Most of the surface this binder covers is one helix on the target, dotted with small threonines and serines and carrying a pair of aspartates at one end. Beside it lie a strand and nearby loops that add an aromatic and greasy patch, with some positive charge at the edge. The target is a bacterial transcriptional regulator of the AsnC family, and the sequence shown may be one domain of it. The binder is a minibinder built from three helices.

Structures and outcomes here, whether gains, losses or no change, are all computed estimates, not measurements.

Target sequence: MLSAIVLINVARGQVNETAQRLLEINGVSDVYSVTGEYDLVALVRVAQYDDLSTVVTTHMQKISSIEKTHTLMAFKCFSRADLQQAWDIGIE

Starting binder: SNHEMRASRELFRRNVRQMRQVVRGLNLRDVEEQLRESRQYIRIARARVAARIAEGKPPLEILQARLGLAFYREMRRALRKQRRRARRELANQ

Structure prediction before any mutation:
């Protein structure tokens, strides 16, 4: 499994609708409306790299209200759920 | 489309660059774990390329599979370089 955090800017007034459309994409698990330079943060979890590329470059690109994306690949997850780590090295 | 194909290549280049930076920070234990797991990632990625070609998938889907295989091969290369560096540092202590 591979995780990514996608930072997203959206057209004015389109935050809630865009978030709902993002959640329809297979592999998008959570969407947060945030403060700061970006408008939305999408959490993406997929099996392989090519699935991530499809989510970002094909599925998200079809959402016309998205103005900009910035993708951060996650290499290691540290979690309170006792630190067993699905994300330590890549998921089995 | 040509726009999506360019976007896929640009995302790939950025992700490889960022992956190399992360790999340069890994200790020997983490490098060896990642190398062990990379074998399966490469095997799956190679199989996806072959399947999409055999199924006659659109050029974009084939490109995305090829970039996936290339990403894991670049990661394995970066991990091998970091393993050599980490072993050298250990030998100098």
């Amino acid at each position: 499994m591979l995780s990514a955090i996608v930072l997203i800017n959206v057209a004015r007034g389109q935050v809630n609708e865009t978030a709902q459309r993002l959640l329809e994409i297979n592999g998008v698990s959570d969407v947060y409306s945030v403060t700061g330079e970006y408008d939305l943060v999408a959490l993406v979890r997929v099996a392989q790299y090519d699935d991530l590329s499809t989510v970002v470059t094909t599925h998200m690109q079809k959402i016309s209200s998205i103005e900009k994306t910035h993708t951060l690949m996650a290499f290691k997850c540290f979690s309170r759920a006792d630190l067993q780590q699905a994300w330590d090295i890549g998921i089995e | 489309s040509n726009h999506e194909m360019r976007a896929s290549r640009e995302l790939f280049r950025r992700n490889v660059r960022q992956m190399r930076q992360v790999v340069r920070g890994l200790n020997l234990r983490d490098v060896e774990e990642q190398l062990r797991e990379s074998r399966q990632y490469i095997r799956i990625a190679r199989a996806r390329v072959a399947a999409r070609i055999a199924e006659g998938k659109p050029p974009l889907e084939i490109l995305q599979a090829r970039l996936g295989l290339a990403f894991y091969r670049e990661m394995r290369r970066a991990l091998r370089k970091q393993r050599r560096r980490a072993r050298r540092e250990l030998a100098n202590q």

In the starting model, binder helix 1 lies along the target helix, with Leu11 against Ser53, Val56, Thr57 and Thr71. Further along, Met19 and Val22 rest on Phe75. Helix 2 brings Arg48 and Arg52 to the target's acidic end, Asp50 and Asp51. Helix 3 adds Gln64, Phe71 and Tyr72, the last two beside Tyr49. Each variant below is compared with the incumbent, the best design so far.

**Variant 1: helix 1, positions 8 and 14**

What happens with Ser8→Ala + Arg14→Asp? Ser8 hydrogen-bonds to target Thr57, and Arg14 lies against target His70.

Result: the variant is predicted to stabilize the complex, and it becomes the incumbent. Ala8 still rests on Thr57 without the hydrogen bond, while Asp14 only grazes His70 and Thr71. Gln18 now hydrogen-bonds to the backbone of Thr71 and Met73. An acid may suit the neighbourhood of His70 better than a second basic group, but the two changes are not separated.

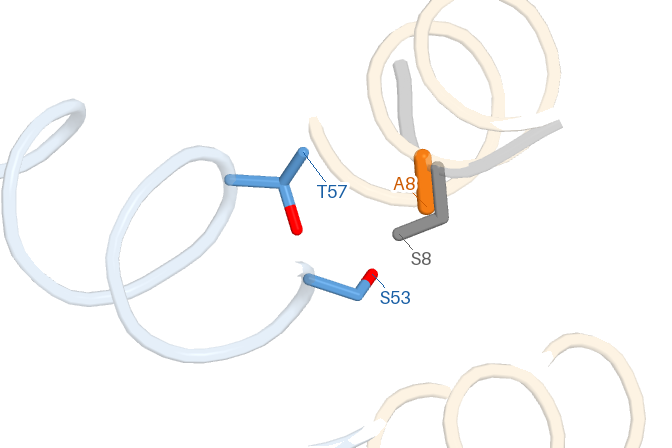
Close-up of Ser8→Ala with target Ser53 and Thr57; the old side chain is gray, the new one orange and the target's residues blue. Throughout, dashed lines are the polar contacts of just the one model drawn; the discussion ignores those that don't recur across predictions.

**Variant 2: positions 11 and 64**

Can polar or smaller side chains serve here, with Leu11→Gln + Gln64→Thr? Leu11 lies against target Val56, Thr57 and Thr71. Gln64, on helix 3, touches Ser53 and hydrogen-bonds to Thr54, Thr57 and Thr58.

Result: a large loss. The variant is predicted to destabilize the complex strongly, and the incumbent stays. Gln11 gains a hydrogen bond to Thr71 but gives up its packing there and on Thr57; Thr64 keeps only Ser53. The shorter threonine probably cannot replace glutamine's hydrogen bonds, though either change could carry the loss.

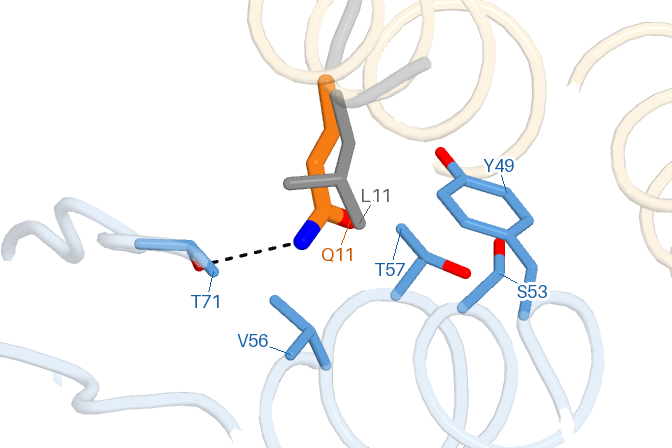
Close-up of Leu11→Gln with target Tyr49, Ser53, Val56, Thr57 and Thr71.

**Variant 3: helix 3, positions 67 and 72**

How much rests on a tyrosine beside the target's own, given Leu67→Met + Tyr72→Leu? Leu67 lightly touches target Tyr49. Tyr72 packs against Gln48 and Tyr49, and its side chain hydrogen-bonds to Tyr49's backbone.

Result: the complex is predicted to be strongly destabilized, so the incumbent is kept. The model no longer settles on a trustworthy interface, leaving no new contacts to read. Leucine has neither the ring nor the hydroxyl of tyrosine, a likely part of the problem.

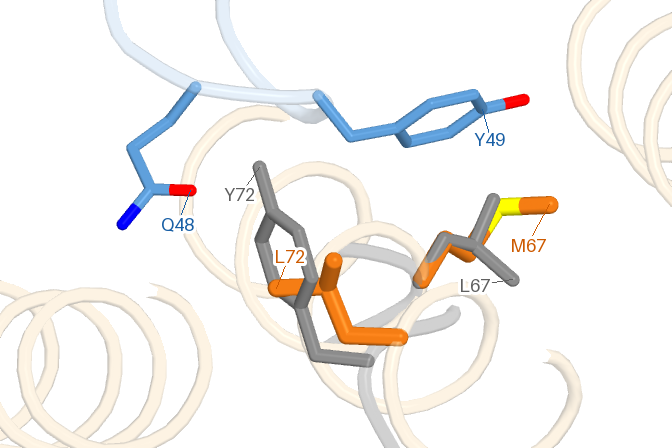
Close-up of Tyr72→Leu and Leu67→Met with target Gln48 and Tyr49.

**Variant 4: positions 8, 11 and 60**

Does a different greasy shape fit, using Ala8→Val + Leu11→Ile + Leu60→His? Ala8 sits on target Thr57, Leu11 covers Val56, Thr57 and Thr71, and Leu60 brushes Thr58.

Result: predicted to destabilize the complex by a wide margin, the variant is set aside. Val8 and His60 keep their old neighbours, but Ile11 loses Thr71, and Gln64 loses its packing on Ser53. Isoleucine is as greasy as leucine, so shape may matter, yet these modest shifts don't fully explain so large a drop.

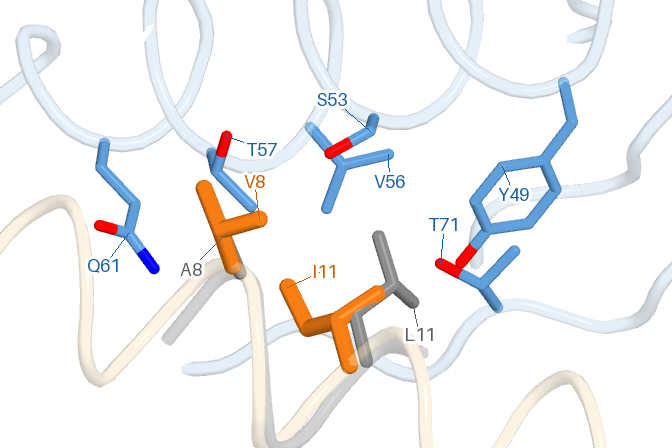
Close-up of Leu11→Ile and Ala8→Val with target Tyr49, Ser53, Val56, Thr57, Gln61 and Thr71.

**Variant 5: helix 1, positions 4 and 18**

What if charge is removed at one position and added at another, by Glu4→Gln + Gln18→Lys? Glu4 grazes target Thr57, Thr58 and Gln61. Gln18's side chain hydrogen-bonds to the backbone of Thr71 and Met73 on the strand.

Result: this variant is predicted to destabilize the complex, and the incumbent stands. Lys18 leaves the strand backbone and hydrogen-bonds to His70 instead, while Gln4 remains peripheral. Losing the backbone hydrogen bonds is a plausible cost, although Glu4→Gln may contribute.

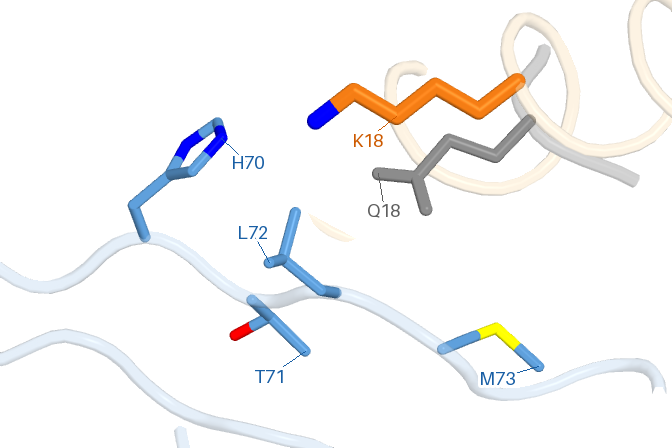
Close-up of Gln18→Lys with target His70, Thr71, Leu72 and Met73.

**Variant 6: one position on each helix**

Can a long greasy side chain stand in for glutamine, in Glu4→Arg + Glu37→Ile + Gln64→Met? Glu4 skims Thr57, Thr58 and Gln61; Glu37 has no lasting target contact; Gln64 hydrogen-bonds to Thr54, Thr57 and Thr58 and touches Ser53.

Result: the complex is predicted to be destabilized, and nothing is carried forward. Met64 packs against Ser53 and Thr54 but makes none of the former hydrogen bonds. The target's threonine hydroxyls probably favour a polar partner, though the other changes blur the verdict.

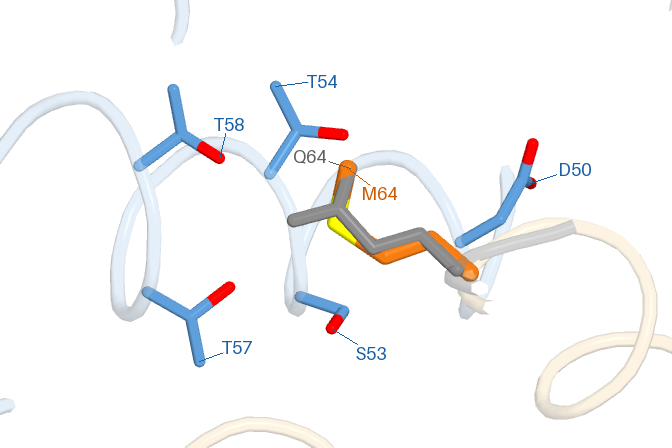
Close-up of Gln64→Met with target Asp50, Ser53, Thr54, Thr57 and Thr58.

**Variant 7: positions 15, 41 and 81**

Is the asparagine's hydrogen bond needed, in Asn15→Ala + Tyr41→Glu + Lys81→Arg? Asn15 hydrogen-bonds to target Tyr49 and packs against it and Met73. Tyr41 lightly meets Met1 and Gln48; Lys81 is away from the target.

Result: predicted stability is about the same, so the incumbent remains. Ala15 keeps its packing on Tyr49 and Met73 without the hydrogen bond. Leu11 regains Ser53, whereas Phe71 loses Met73. The retained packing may offset the lost hydrogen bond.

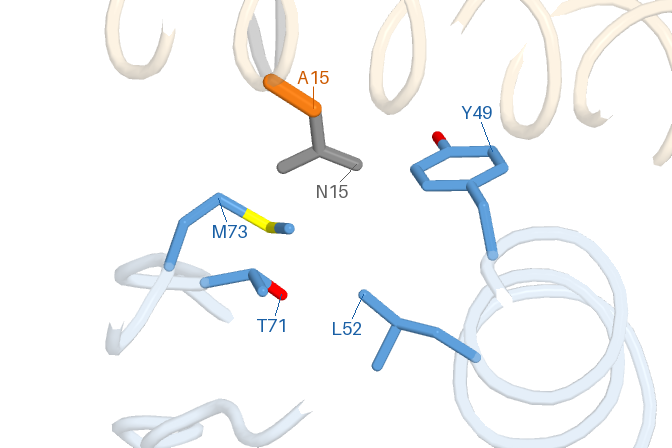
Close-up of Asn15→Ala with target Tyr49, Leu52, Thr71 and Met73.

**Variant 8: positions 4, 12 and 48**

Does the acidic end need a full positive charge, when Glu4→Gln + Phe12→Val + Arg48→Asn are made? Glu4 is peripheral. Phe12 packs on target Tyr49, and its backbone hydrogen-bonds to that residue. Arg48 forms salt bridges with Asp50 and Asp51 and packs on Gln48 and Asp50.

Result: the variant is predicted to destabilize the complex and is dropped. Gln4 gains hydrogen bonds to the backbone of Thr57 and Thr58, and Val12 keeps both kinds of contact with Tyr49. Asn48 hydrogen-bonds to Asp50 but, being neutral, makes no salt bridge, a reasonable suspect for the loss.

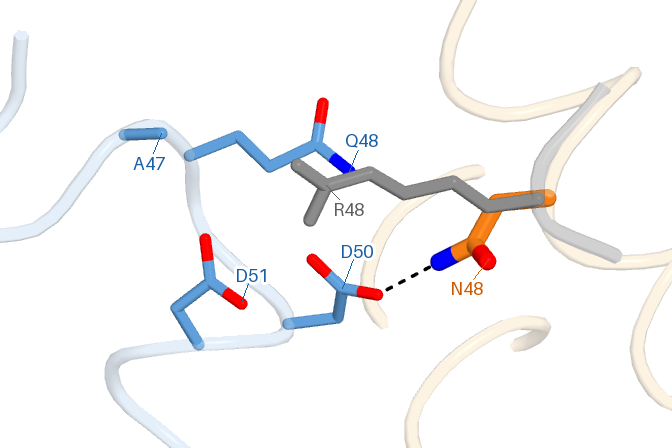
Close-up of Arg48→Asn with target Ala47, Gln48, Asp50 and Asp51.

**Variant 9: the edges, positions 3 and 37**

What do His3→Phe + Glu37→Asn do? His3 just reaches target Gln61, and Glu37 has no lasting target contact.

Result: no real difference is predicted in the stability of the complex, and the incumbent stays. Phe3 still only skims Gln61, and Asn37 remains clear of the target. Both positions probably lie too far out for these swaps to matter much.

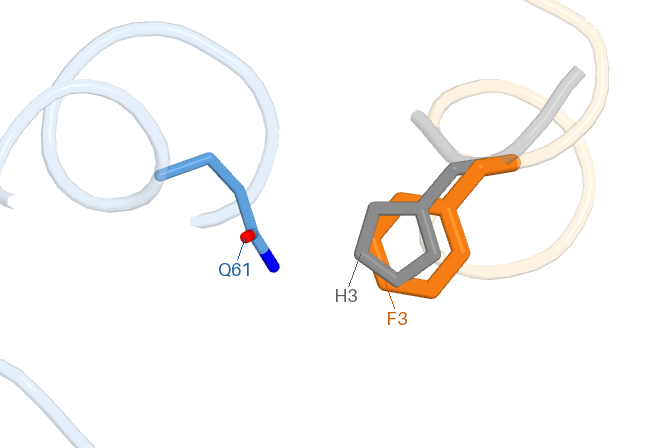
Close-up of His3→Phe with target Gln61.

**Variant 10: positions 4, 11 and 44**

Could rings help at Glu4→His + Leu11→His + Ile44→Tyr? Glu4 grazes the target helix, Leu11 covers Val56, Thr57 and Thr71, and Ile44 on helix 2 packs on Gln48.

Result: it is predicted to destabilize the complex, leaving the incumbent in place. His4 now packs on Gln61. His11 keeps its neighbours and adds a hydrogen bond to Thr71, but Tyr44 leaves Gln48 for Ile91, and Arg48 also loses its packing on Gln48. Polar histidine may suit the greasy spot at 11 poorly; the shift at 44 is another candidate.

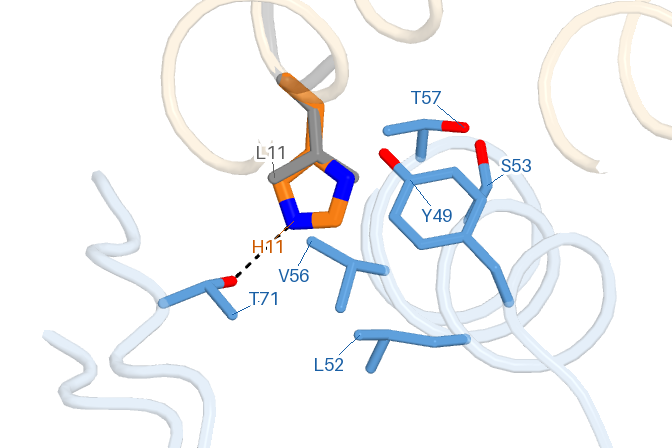
Close-up of Leu11→His with target Tyr49, Leu52, Ser53, Val56, Thr57 and Thr71.

**Variant 11: positions 11 and 67**

Does a longer, flexible side chain improve the fit, in Leu11→Met + Leu67→Lys? Leu11 covers Val56, Thr57 and Thr71; Leu67 lightly touches Tyr49.

Result: the prediction is a destabilized complex, and the incumbent is retained. Met11 actually reaches further, adding Leu52 and Ser53, and Lys67 still brushes Tyr49. However, Ala8 loses Thr57, and Gln18 loses its hydrogen bond to Met73's backbone. Wider contact at one position may not repay losses nearby.

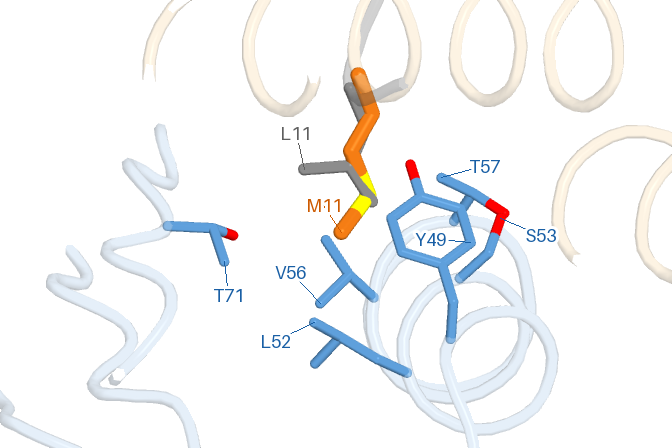
Close-up of Leu11→Met with target Tyr49, Leu52, Ser53, Val56, Thr57 and Thr71.

**Variant 12: positions 12 and 48**

Can larger aromatics take over, through Phe12→Trp + Arg48→Tyr? Phe12 packs on target Tyr49 and bonds to it through its backbone; Arg48 pairs with Asp50 and Asp51.

Result: strong destabilization of the complex is predicted, so the incumbent holds. No reliable interface emerges from the model. Tyrosine cannot supply arginine's positive charge beside the aspartates, which may contribute, but Phe12→Trp could be equally responsible.

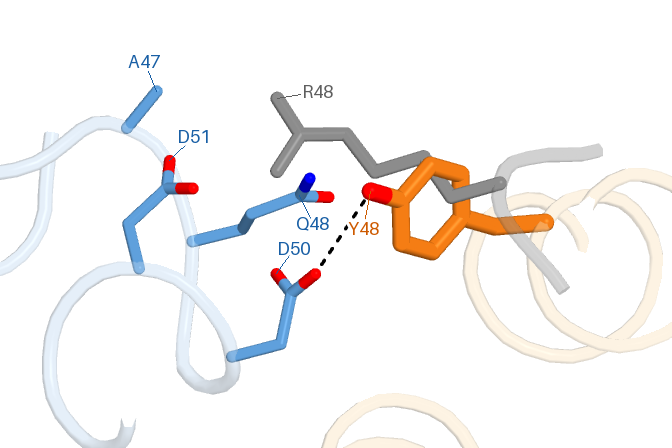
Close-up of Arg48→Tyr with target Ala47, Gln48, Asp50 and Asp51.

**Variant 13: positions 15, 34 and 41**

What follows when Asn15→Ala returns with new partners, as Asn15→Ala + Gln34→Phe + Tyr41→Asp? Asn15 hydrogen-bonds to Tyr49 and packs on it and Met73. Gln34 has no lasting target contact, and Tyr41 grazes Met1 and Gln48.

Result: the variant is predicted to stabilize the complex and becomes the new incumbent. Ala15 keeps its packing, Phe34 brushes Phe75, and Asp41 stays near Gln48. Leu11 regains Ser53, Gln18 adds packing on Met73, and binder Asp30 forms a salt bridge with target Lys76. Since Asn15→Ala also appeared in variant 7 without a gain, the new partners may matter, but neither is isolated.

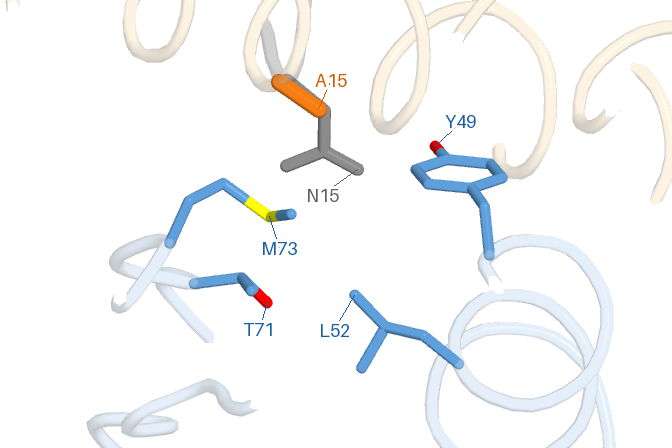
Close-up of Asn15→Ala with target Tyr49, Leu52, Thr71 and Met73.

**Variant 14: positions 30 and 67**

Is the same charge on a longer arm equivalent, in Asp30→Glu + Leu67→Thr? Asp30, on helix 2, forms the salt bridge with target Lys76; Leu67 lightly touches Tyr49.

Result: the complex is predicted to be about as stable as before, so the incumbent is unchanged. Glu30 makes no lasting contact. Thr67 brushes Tyr49 and Ser53, Gln64 gains packing on Thr54, and Phe12 loses its packing on Tyr49. The salt bridge at this edge may be worth little, or its loss may be offset.

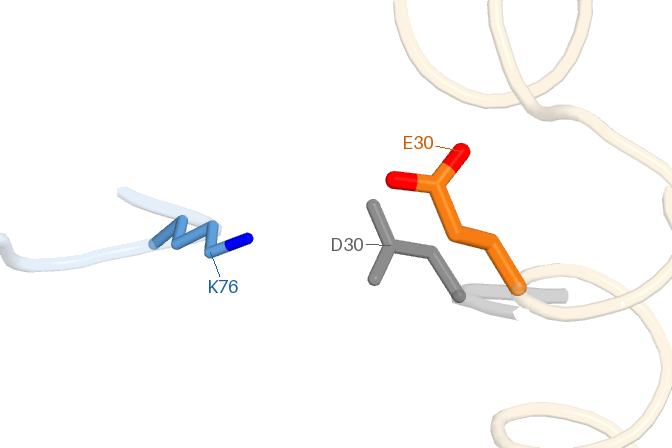
Close-up of Asp30→Glu with target Lys76.

**Variant 15: positions 14 and 45**

What do Asp14→Gly + Ala45→Lys do to the helices? Asp14 grazes target His70 and Thr71, and Ala45 on helix 2 lightly touches Gln48.

Result: the variant is predicted to destabilize the complex severely; the incumbent survives. The model offers no dependable interface. Glycine removes the acid and tends to loosen a helix, a possible cause, but the added lysine is not ruled out.

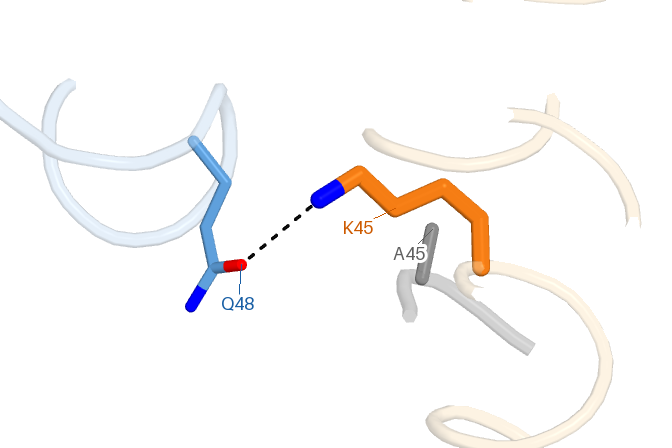
Close-up of Ala45→Lys with target Gln48.

**Variant 16: positions 12, 41 and 72**

How do Phe12→Pro + Asp41→Asn + Tyr72→Trp fare? Phe12 packs on Tyr49 and bonds to it through its backbone. Asp41 lies near Gln48. Tyr72 packs on Gln48 and Tyr49 and hydrogen-bonds to Tyr49's backbone.

Result: a large destabilization of the complex is predicted, and the incumbent is kept. Again the interface cannot be modelled with confidence. Proline usually disrupts a helix, so Phe12→Pro is a likely contributor, without clearing the other changes.

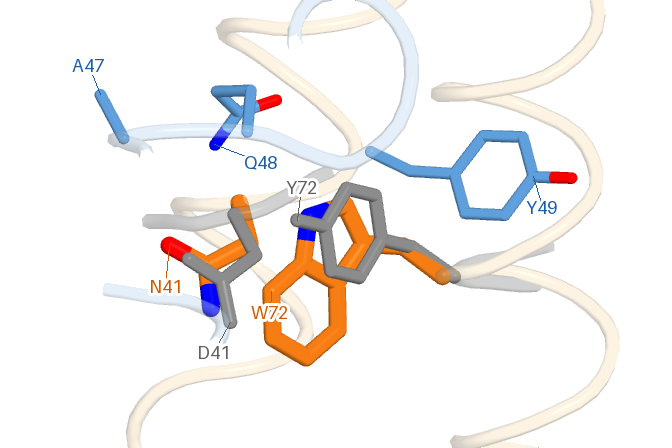
Close-up of Tyr72→Trp and Asp41→Asn, with the variant laid onto the earlier design's pose and target Ala47, Gln48 and Tyr49 drawn.

**The final design**

The best design is variant 13, which carries Ser8→Ala, Arg14→Asp, Asn15→Ala, Gln34→Phe and Tyr41→Asp. Together they are predicted to stabilize the complex greatly relative to the start.

Final binder: SNHEMRAARELFRDAVRQMRQVVRGLNLRDVEEFLRESRQDIRIARARVAARIAEGKPPLEILQARLGLAFYREMRRALRKQRRRARRELANQ

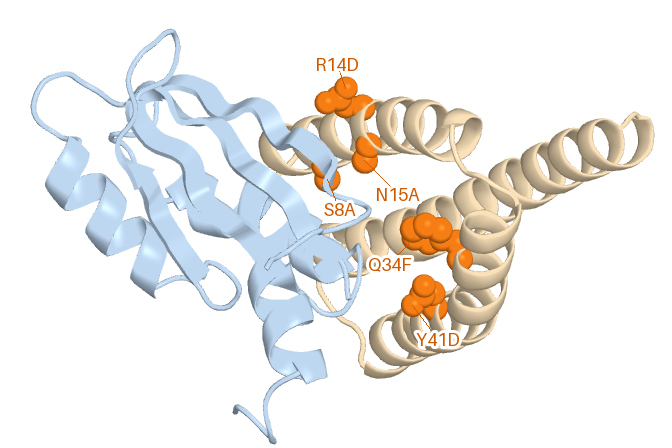
The whole final complex, with the target pale blue, the binder pale orange, and the side chains that differ from the start shown as orange spheres.

**What this target wants from a binder**

The predictions favor leucine at binder position 11, against target Val56, Thr57 and Thr71. Glutamine, isoleucine, histidine and methionine all appear in losing variants, always alongside other changes. Next to it, small alanines at 8 and 15 fit closely against Thr57 and against Tyr49 with Met73; the hydrogen bonds they give up seem affordable.

Polar reach matters at 18 and 64. Glutamine there can bond to the strand backbone and to the threonines of the target helix, and the lysine, threonine and methionine replacements all come with losses.

Around Tyr49, keep Phe12 and Tyr72. Every variant that alters either is predicted to be worse, though none tests one alone. At the acidic end, keep arginine at 48 to face Asp50 and Asp51; neutral asparagine and tyrosine both accompany losses.

The edges are more forgiving: changes at 3 and 37 together cost nothing, and the salt bridge from 30 to Lys76 looks dispensable. Near His70, an acid at 14 belongs to both improved designs. Avoid proline or glycine within the contacting helix, and don't assume that a bigger side chain or an extra hydrogen bond will improve the whole interface.